# Mutating a nanobody against a PTS transporter IIB subunit

A tryptophan on a β-strand was the landmark of this site, with acidic residues to one side and a methionine-bearing helix to the other. The target was the PTS sugar transporter subunit IIB from Amedibacillus dolichus, and the binder was a 115-residue nanobody. Every structure and binding outcome here was computed, and none was measured.

Target sequence: MINILLVCSAGMSTSMLMRKMQNEASARGVEAHIWAVGGVNAREAVDAADVVLLGPQIRFQKSSIEDMAKGKPVAVIDMESYGCMNGAKVLDFAIELYNNVAH

Starting nanobody: EVQLVESGGGLVQTGDSLRLSCAASGSISSRALMAWFRQAPGKQRELVARVDGGGVAKYADFAKVRFTISRDTAKQTVYLQMSSLRPEDTAVYYCAVFQPWHIYWGQGTQVTVSS

Here is the predicted structure of the unmutated complex.
């Protein structure tokens, strides 16, 4: 199972994106767990995650999150995919990041 | 609404074993991550081990050899089998469940390892 963490400002757009990502994973038969934090408890969440995706509004925190991640993949969701809630594209991105690192 | 209850902590000697349990009340997703963290006095809370909904475990480096995490999805319960305990394992151990938008934490169980 791929454990995908979204770190972002809390909001309905992020909740919808997560739902679309989960629906896409289910449709493909990919086992994924997708959850989000709004900033509080980010370190503990990053420690538990396989892949960390940042909302575009917090891209300036990328290096801080990478330090917490200790080599796990951390990347910023592009503004278009986030704004359009393109769950399939964001899921593809997360899977690619996951597959490109040692487990 | 989700409540986590840890048990199994205590005072033990170096080299002893302990098994921690944590049961969740309320509904959690079968996909949710369940984890054990620990916090020693004056230190930050650190991950010990986590297990995903598919049963795949990952461990902190200090735990890889001596500790085993497991879960019972039907009982919504996570376990930590700790072996070959050392004084540096002395800490409060916390259970955590990772759900959308919230990390639920137990109140913690004290583990004290004397030399």
């Amino acid at each position: 199972m791929i454990n995908i963490l979204l770190v972002c400002s809390a909001g309905m757009s992020t909740s919808m994106l997560m739902r679309k990502m989960q629906n896409e994973a289910s449709a493909r038969g990919v086992e994924a767990h997708i959850w989000a934090v709004g900033g509080v408890n980010a370190r503990e969440a990053v420690d538990a995650a396989d892949v960390v995706l940042l909302g575009p509004q917090i891209r300036f925190q990328k290096s801080s999150i990478e330090d917490m991640a200790k080599g796990k993949p951390v990347a910023v969701i592009d503004m278009e995919s986030y704004g359009c809630m393109n769950g399939a594209k964001v899921l593809d991105f997360a899977i690619e990041l996951y597959n490109n690192v040692a487990h | 609404e989700v409540q986590l209850v840890e048990s199994g902590g205590g005072l033990v000697q170096t080299g002893d074993s302990l098994r921690l349990s944590c049961a969740a009340s309320g509904s959690i997703s079968s996909r949710a991550l369940m984890a054990w963290f620990r916090q020693a006095p004056g230190k930050q809370r650190e991950l010990v081990a986590r297990v995903d909904g598919g049963g795949v475990a990952k461990y902190a480096d200090f735990a890889k050899v001596r500790f085993t995490i497991s879960r019972d999805t039907a009982k919504q319960t996570v376990y930590l089998q700790m072996s070959s305990l050392r004084p540096e394992d002395t800490a409060v151990y916390y259970c955590a469940v990772f759900q959308p938008w919230h990390i639920y934490w137990g109140q913690g169980t004290q583990v004290t390892v004397s030399s």

Numbering runs sequentially along each chain, without an antibody scheme. In the starting model, the binder's Leu33 and Phe98 lay against that tryptophan, target Trp35, while binder Arg45, Arg50 and Lys58 formed salt bridges with the acidic side. Each variant was built on the best design so far, called the parent, and compared with it.

## L33W and F98Y

The L33W/F98Y variant's predicted affinity for the target decreased. In the parent, Leu33 in CDR1 touched target Asn3, His33, Trp35 and Ala48. Phe98 in CDR3 contacted target Trp35, Ala45 and Ala48, and its backbone hydrogen-bonded to His33. The variant had no reliable docked structure. Both mutations added bulk around Trp35, so crowding was plausible, though neither could be blamed individually.

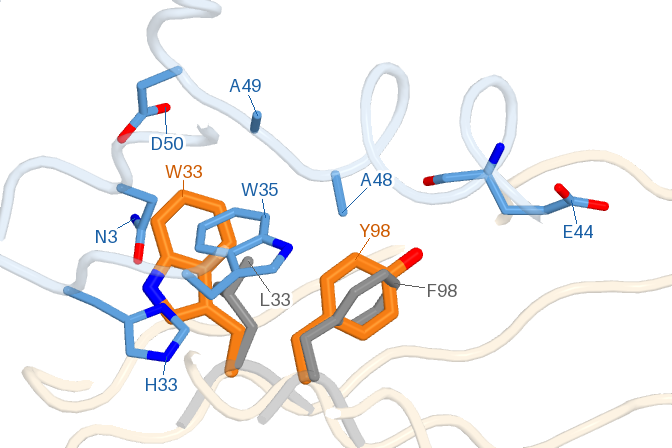
L33W and F98Y overlaid on the parent's pose near target Trp35 and Ala48, with old side chains gray, new ones orange and target residues blue. The close-ups each come from a single predicted structure, whose polar contacts are dashed; a bond that most other predictions lack is treated as absent in the text.

## R31Y and D52K

The R31Y/D52K variant looked like a worse binder than the parent in the prediction. Binder Arg31 in CDR1 had rested against target Gln22, while Asp52 in CDR2 had touched target Met1 and hydrogen-bonded to Asn3. The variant could not be placed with confidence. Lysine cannot accept a hydrogen bond as aspartate does, but the tyrosine may also have contributed.

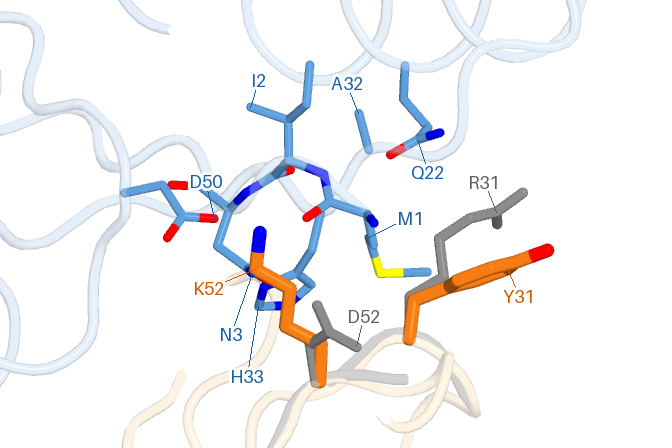
R31Y and D52K overlaid on the parent's pose near target Met1, Asn3 and Gln22.

## D52I

The D52I variant was computed to be a worse binder than the parent. Again no dependable pose emerged, this time from a single mutation. Isoleucine has no polar side-chain atoms, which suggested that Asp52's hydrogen bond to target Asn3 mattered more than a greasy surface beside Met1.

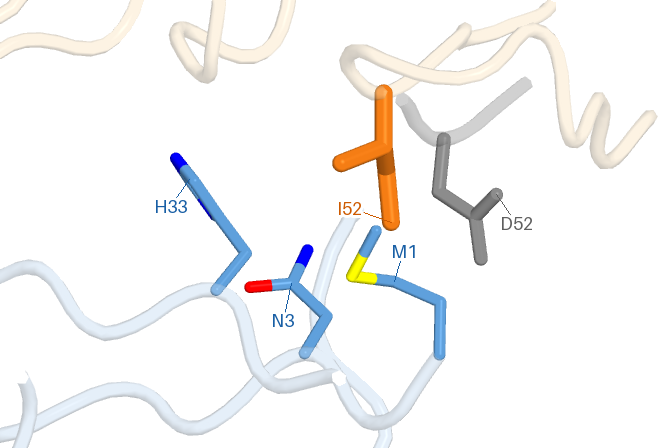
D52I beside target Met1, Asn3 and His33.

## W101E

Predicted affinity following W101E turned out higher. Trp101 in CDR3 had covered target Thr14, Met18, Ala36 and Val37, with a hydrogen bond to Ser15 and a backbone bond to Ala36. Glu101 retained only the Ser15 bond and the Met18 contact, but added a salt bridge to target Arg19. A flexible acid apparently suited this partly polar helix face better than a large ring. This variant became the parent.

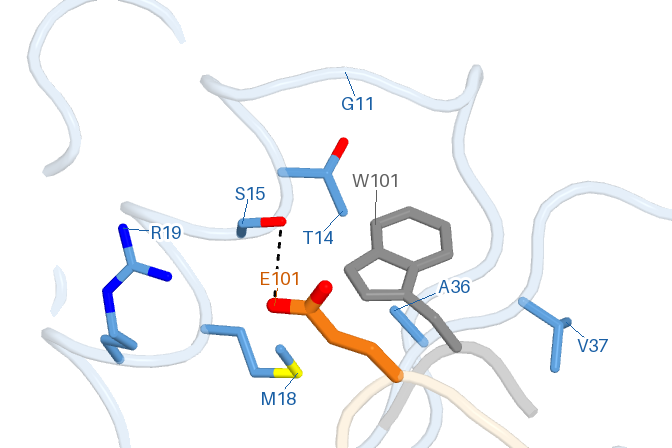
W101E among target Ser15, Met18, Arg19 and Ala36.

## G54S and P100G

Once G54S and P100G were introduced, the nanobody became a much tighter binder in the model. In CDR2, Gly54 had only grazed target Met1, whereas Ser54 hydrogen-bonded to target Glu31. In CDR3, Gly100 gave up proline's contact with target Met18 but preserved the backbone-to-backbone hydrogen bond with Ala36. Binder Arg31 also gained a contact with target His33.

The new hydroxyl, a less constrained loop, or both could have been responsible. Both mutations were carried forward.

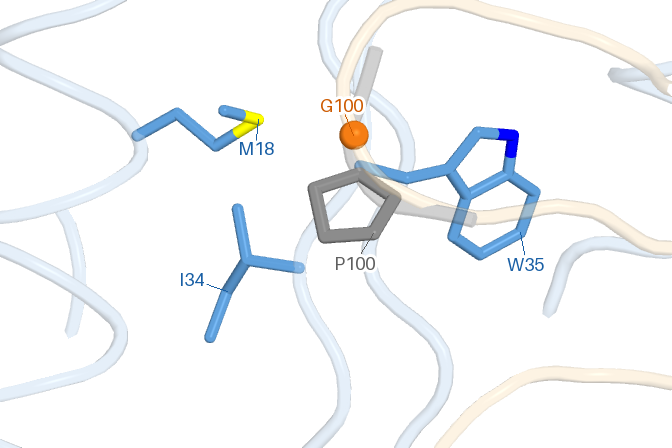
P100G beside target Met18, Ile34 and Trp35.

## G100V

With G100V on the binder, predicted affinity fell sharply. Val100 kept the backbone bond to target Ala36 and reached Met18, as proline had, so an extra contact was no guarantee of improvement. The branched side chain may have crowded the loop or disfavored a backbone shape that glycine allowed.

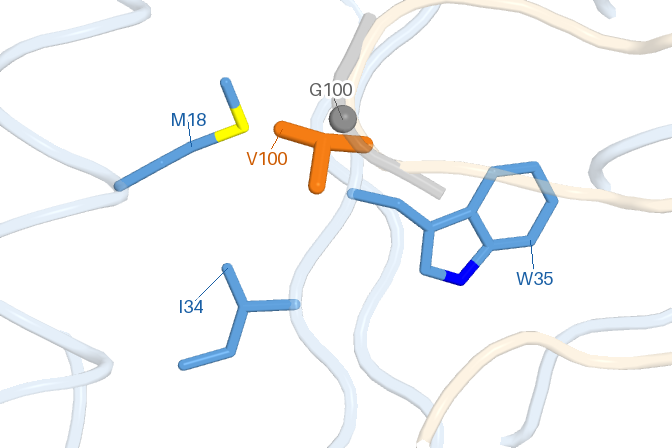
G100V beside target Met18, Ile34 and Trp35.

## D52N

The D52N variant's computed affinity decreased steeply. Asn52 hydrogen-bonded to the backbone of target Met1 instead of to Asn3, and binder Ile103 picked up a contact with target Asn41. Asparagine is nearly the same shape as aspartate, but it is neutral and replaces an acceptor oxygen with a donor group. That pointed to the carboxylate itself as the useful feature.

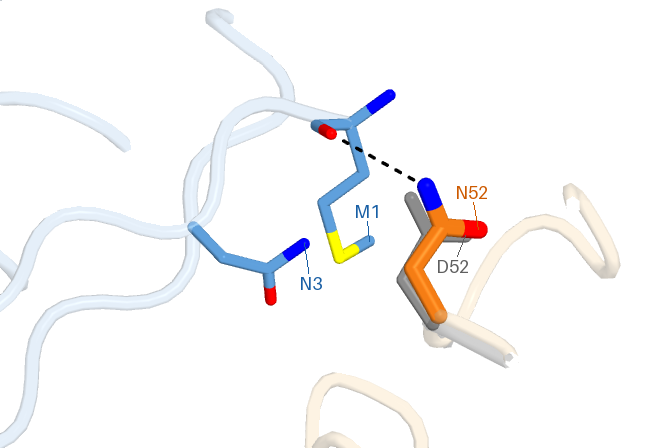
D52N next to target Met1 and Asn3.

## D52T

In the model, the D52T variant looked like a weaker binder than the parent. Thr52 only brushed target Met1 and Asn3, its hydroxyl failing to reproduce aspartate's hydrogen bond. Binder Ser54 gained a bond to the target's Met1 backbone and Ile103 met target Asn41. However, binder Leu33 lost target Trp35 and Glu101 lost its bond to Ser15, suggesting that the disturbance had spread across the interface.

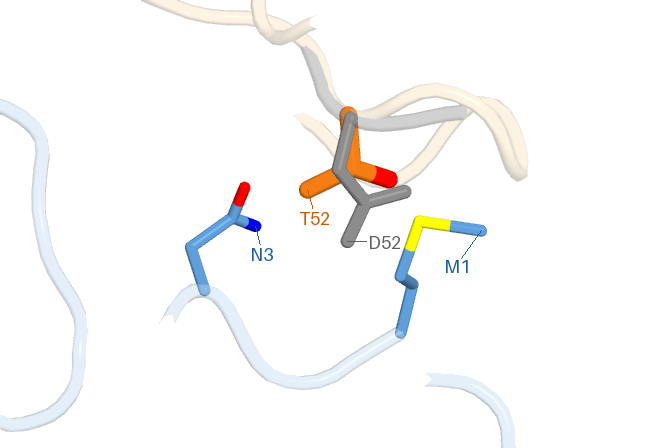
D52T next to target Met1 and Asn3.

## R31I and I103T

The R31I/I103T variant was predicted to be a better binder than the parent. Ile31 touched the same target residues as Arg31 had: Met1, Gln22 and His33. Arginine had made no salt bridge there, so a compact hydrophobic side chain could plausibly do the same job. In CDR3, Ile103 had leaned on target Val37, which Thr103 scarcely reached. The contacts did not explain the gain or show which mutation produced it. Both passed into the new parent.

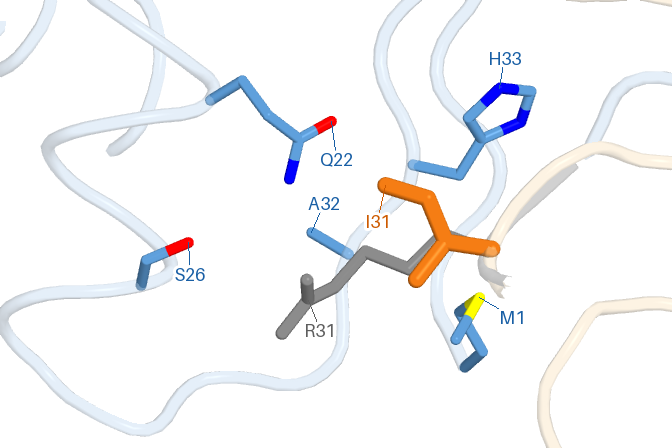
R31I among target Met1, Gln22 and His33.

## L33F and G100E

Modelled affinity following L33F and G100E turned out far lower. Binder Leu33 had fitted against target Asn3, Trp35 and Ala48, and Gly100 had bonded to Ala36 through its backbone. No trustworthy complex was obtained. The ring may have been too large, and glutamate put a side chain where valine had already fared badly, so either could have done the damage.

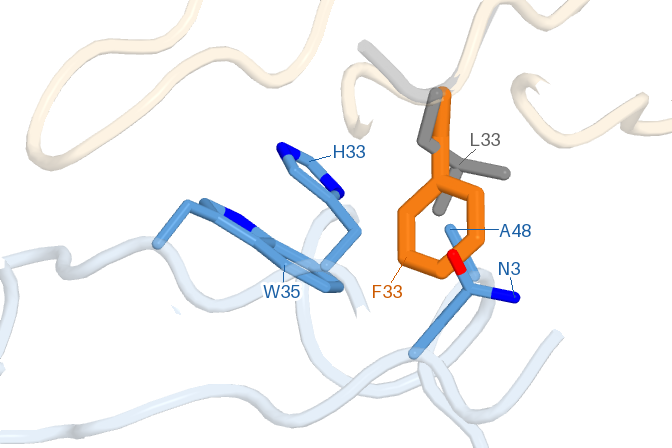
L33F overlaid on the parent's pose near target Asn3, Trp35 and Ala48.

## L33T and S54T

With L33T and S54T in place, the nanobody became a much weaker binder by prediction. Its position on the target was uncertain. Threonine at 33 offered less hydrophobic reach toward target Trp35 than leucine. At 54, it added a methyl group to a serine that, in this parent, sat against target Met1. The two effects could not be separated.

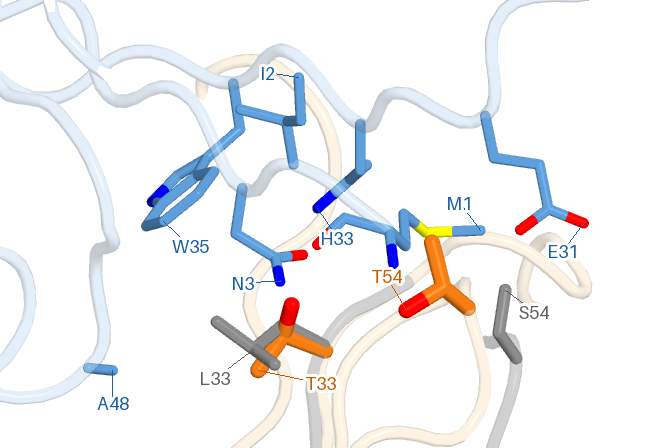
L33T and S54T overlaid on the parent's pose near target Met1, Glu31 and Trp35.

## D52A

When the binder carried D52A, its expected affinity fell. Ala52 still touched target Met1 but could not hydrogen-bond to Asn3. Binder Arg50 also lost its packing against target Ala48, while Glu101 gained a bond to the target's Ser15 backbone. Even a small residue failed to replace aspartate, which argued against crowding as the sole problem at this position. The contacts left it unclear why asparagine had cost more than alanine.

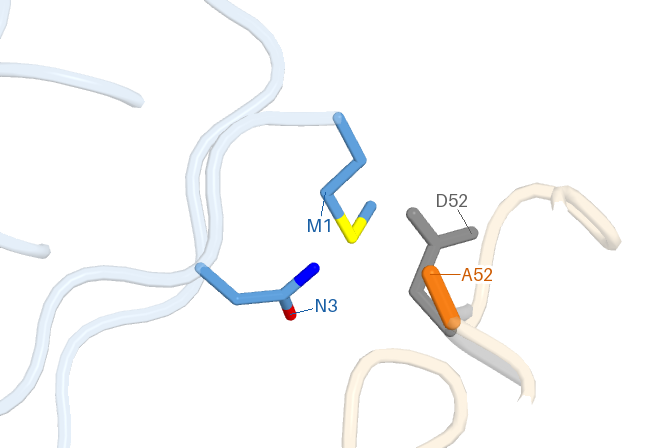
D52A next to target Met1 and Asn3.

## F98L and E101N

The F98L/E101N variant's predicted affinity decreased greatly. In the parent, Phe98 spanned target Trp35, Glu44, Ala45 and Ala48, while Glu101 hydrogen-bonded to target Ser15 and lay against Met18. The variant yielded no convincing pose. Removing the aromatic ring and making residue 101 shorter and neutral may each have loosened CDR3's hold.

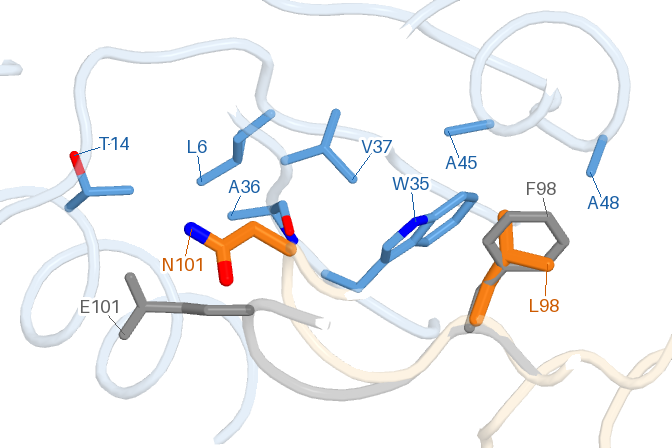
F98L and E101N overlaid on the parent's pose near target Thr14, Trp35 and Ala48.

## A32P

Computationally, the A32P variant looked like neither a better nor a worse binder than the parent. Ala32 in CDR1 had only skimmed target His33, and Pro32 made no lasting target contact.

Binder Ile31 traded its packing on target Gln22 and His33 for a backbone bond to His33, which binder Leu33 now also touched. Binder Arg45 lost its salt bridge to target Glu44, and Asp52 came close to the similarly charged target Asp50. Gains and losses seemingly cancelled, and the parent was kept.

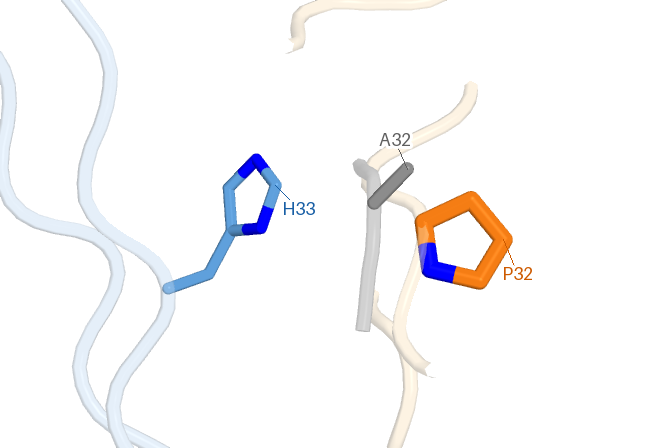
A32P near target His33.

## F98L and E101D

The F98L/E101D variant was modelled as a far worse binder than the parent. Leu98 held on to target Trp35 and Ala45 but lost Glu44, Ala48 and the backbone bond to His33. Asp101 kept the charge but, being shorter, made only glancing contact with target Ser15, Met18 and Ala36.

Binder Gln44 gained a hydrogen bond to target Arg43, while Ile31 lost target Gln22 and Arg45 lost its bridge to Glu44. Reach seemed to matter in CDR3, although F98L was never tested alone and could have accounted for both paired losses.

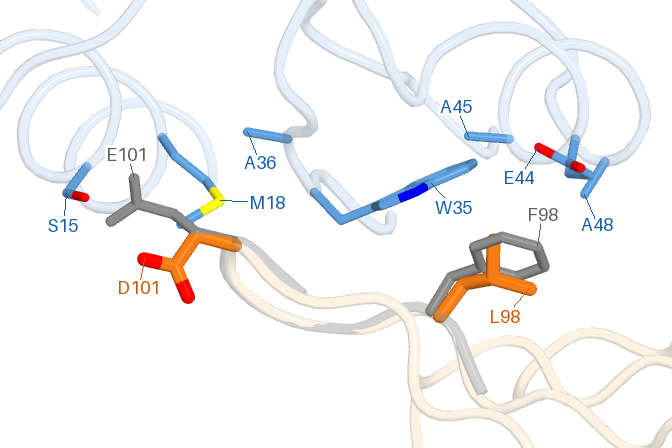
F98L and E101D near target Ser15, Met18, Trp35 and Ala48.

## L33F and S54W

Computed affinity following L33F and S54W turned out much lower. Aromatic rings replaced binder Leu33, beside target Trp35, and Ser54, beside target Met1, and no binding arrangement could be trusted. The result fitted limited room at 33, but the large tryptophan at 54 was an equally reasonable suspect.

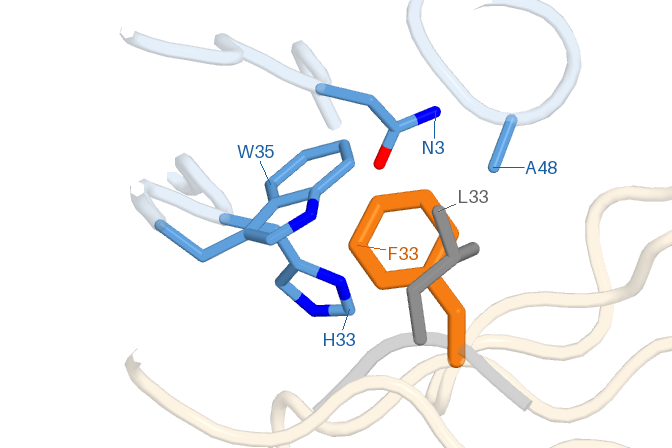
L33F among target Asn3, His33, Trp35 and Ala48.

## What the target wanted

The best design combined R31I, G54S, P100G, W101E and I103T. It was predicted to bind far better than the starting nanobody, with a confidently modelled interface.

Final nanobody: EVQLVESGGGLVQTGDSLRLSCAASGSISSIALMAWFRQAPGKQRELVARVDGSGVAKYADFAKVRFTISRDTAKQTVYLQMSSLRPEDTAVYYCAVFQGEHTYWGQGTQVTVSS

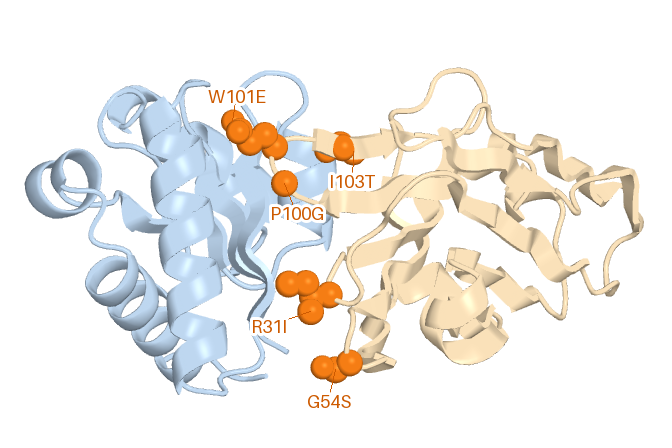
The whole final complex, with the target pale blue, the binder pale orange and side chains that differ from the start as orange spheres.

The predictions favored leucine at binder position 33 and phenylalanine at 98 against target Trp35 and Ala48, though these were only ever changed in paired mutations. The clearest preference was for aspartate at 52, hydrogen-bonded to target Asn3. In CDR3, the models favored glycine at 100, with its backbone paired to target Ala36, and glutamate at 101, reaching target Ser15 and Met18. The Arg19 salt bridge did not persist in the final model.

Binder Ile31 and Ser54 both lay against target Met1, but like Thr103 they arrived in pairs and earned no individual credit. Binder Arg45 bridged to target Glu44, Arg50 and Lys58 bridged to Asp50, and framework Phe37, Leu47 and Trp105 rested on Glu44 or Asp47. None of these was mutated, so their importance went untested.

The predictions argued against replacing Asp52, even with asparagine, and against a branched side chain at 100. More tentatively, they disfavored extra bulk at 33 or 54, threonine at 33, and shorter side chains at 98 and 101.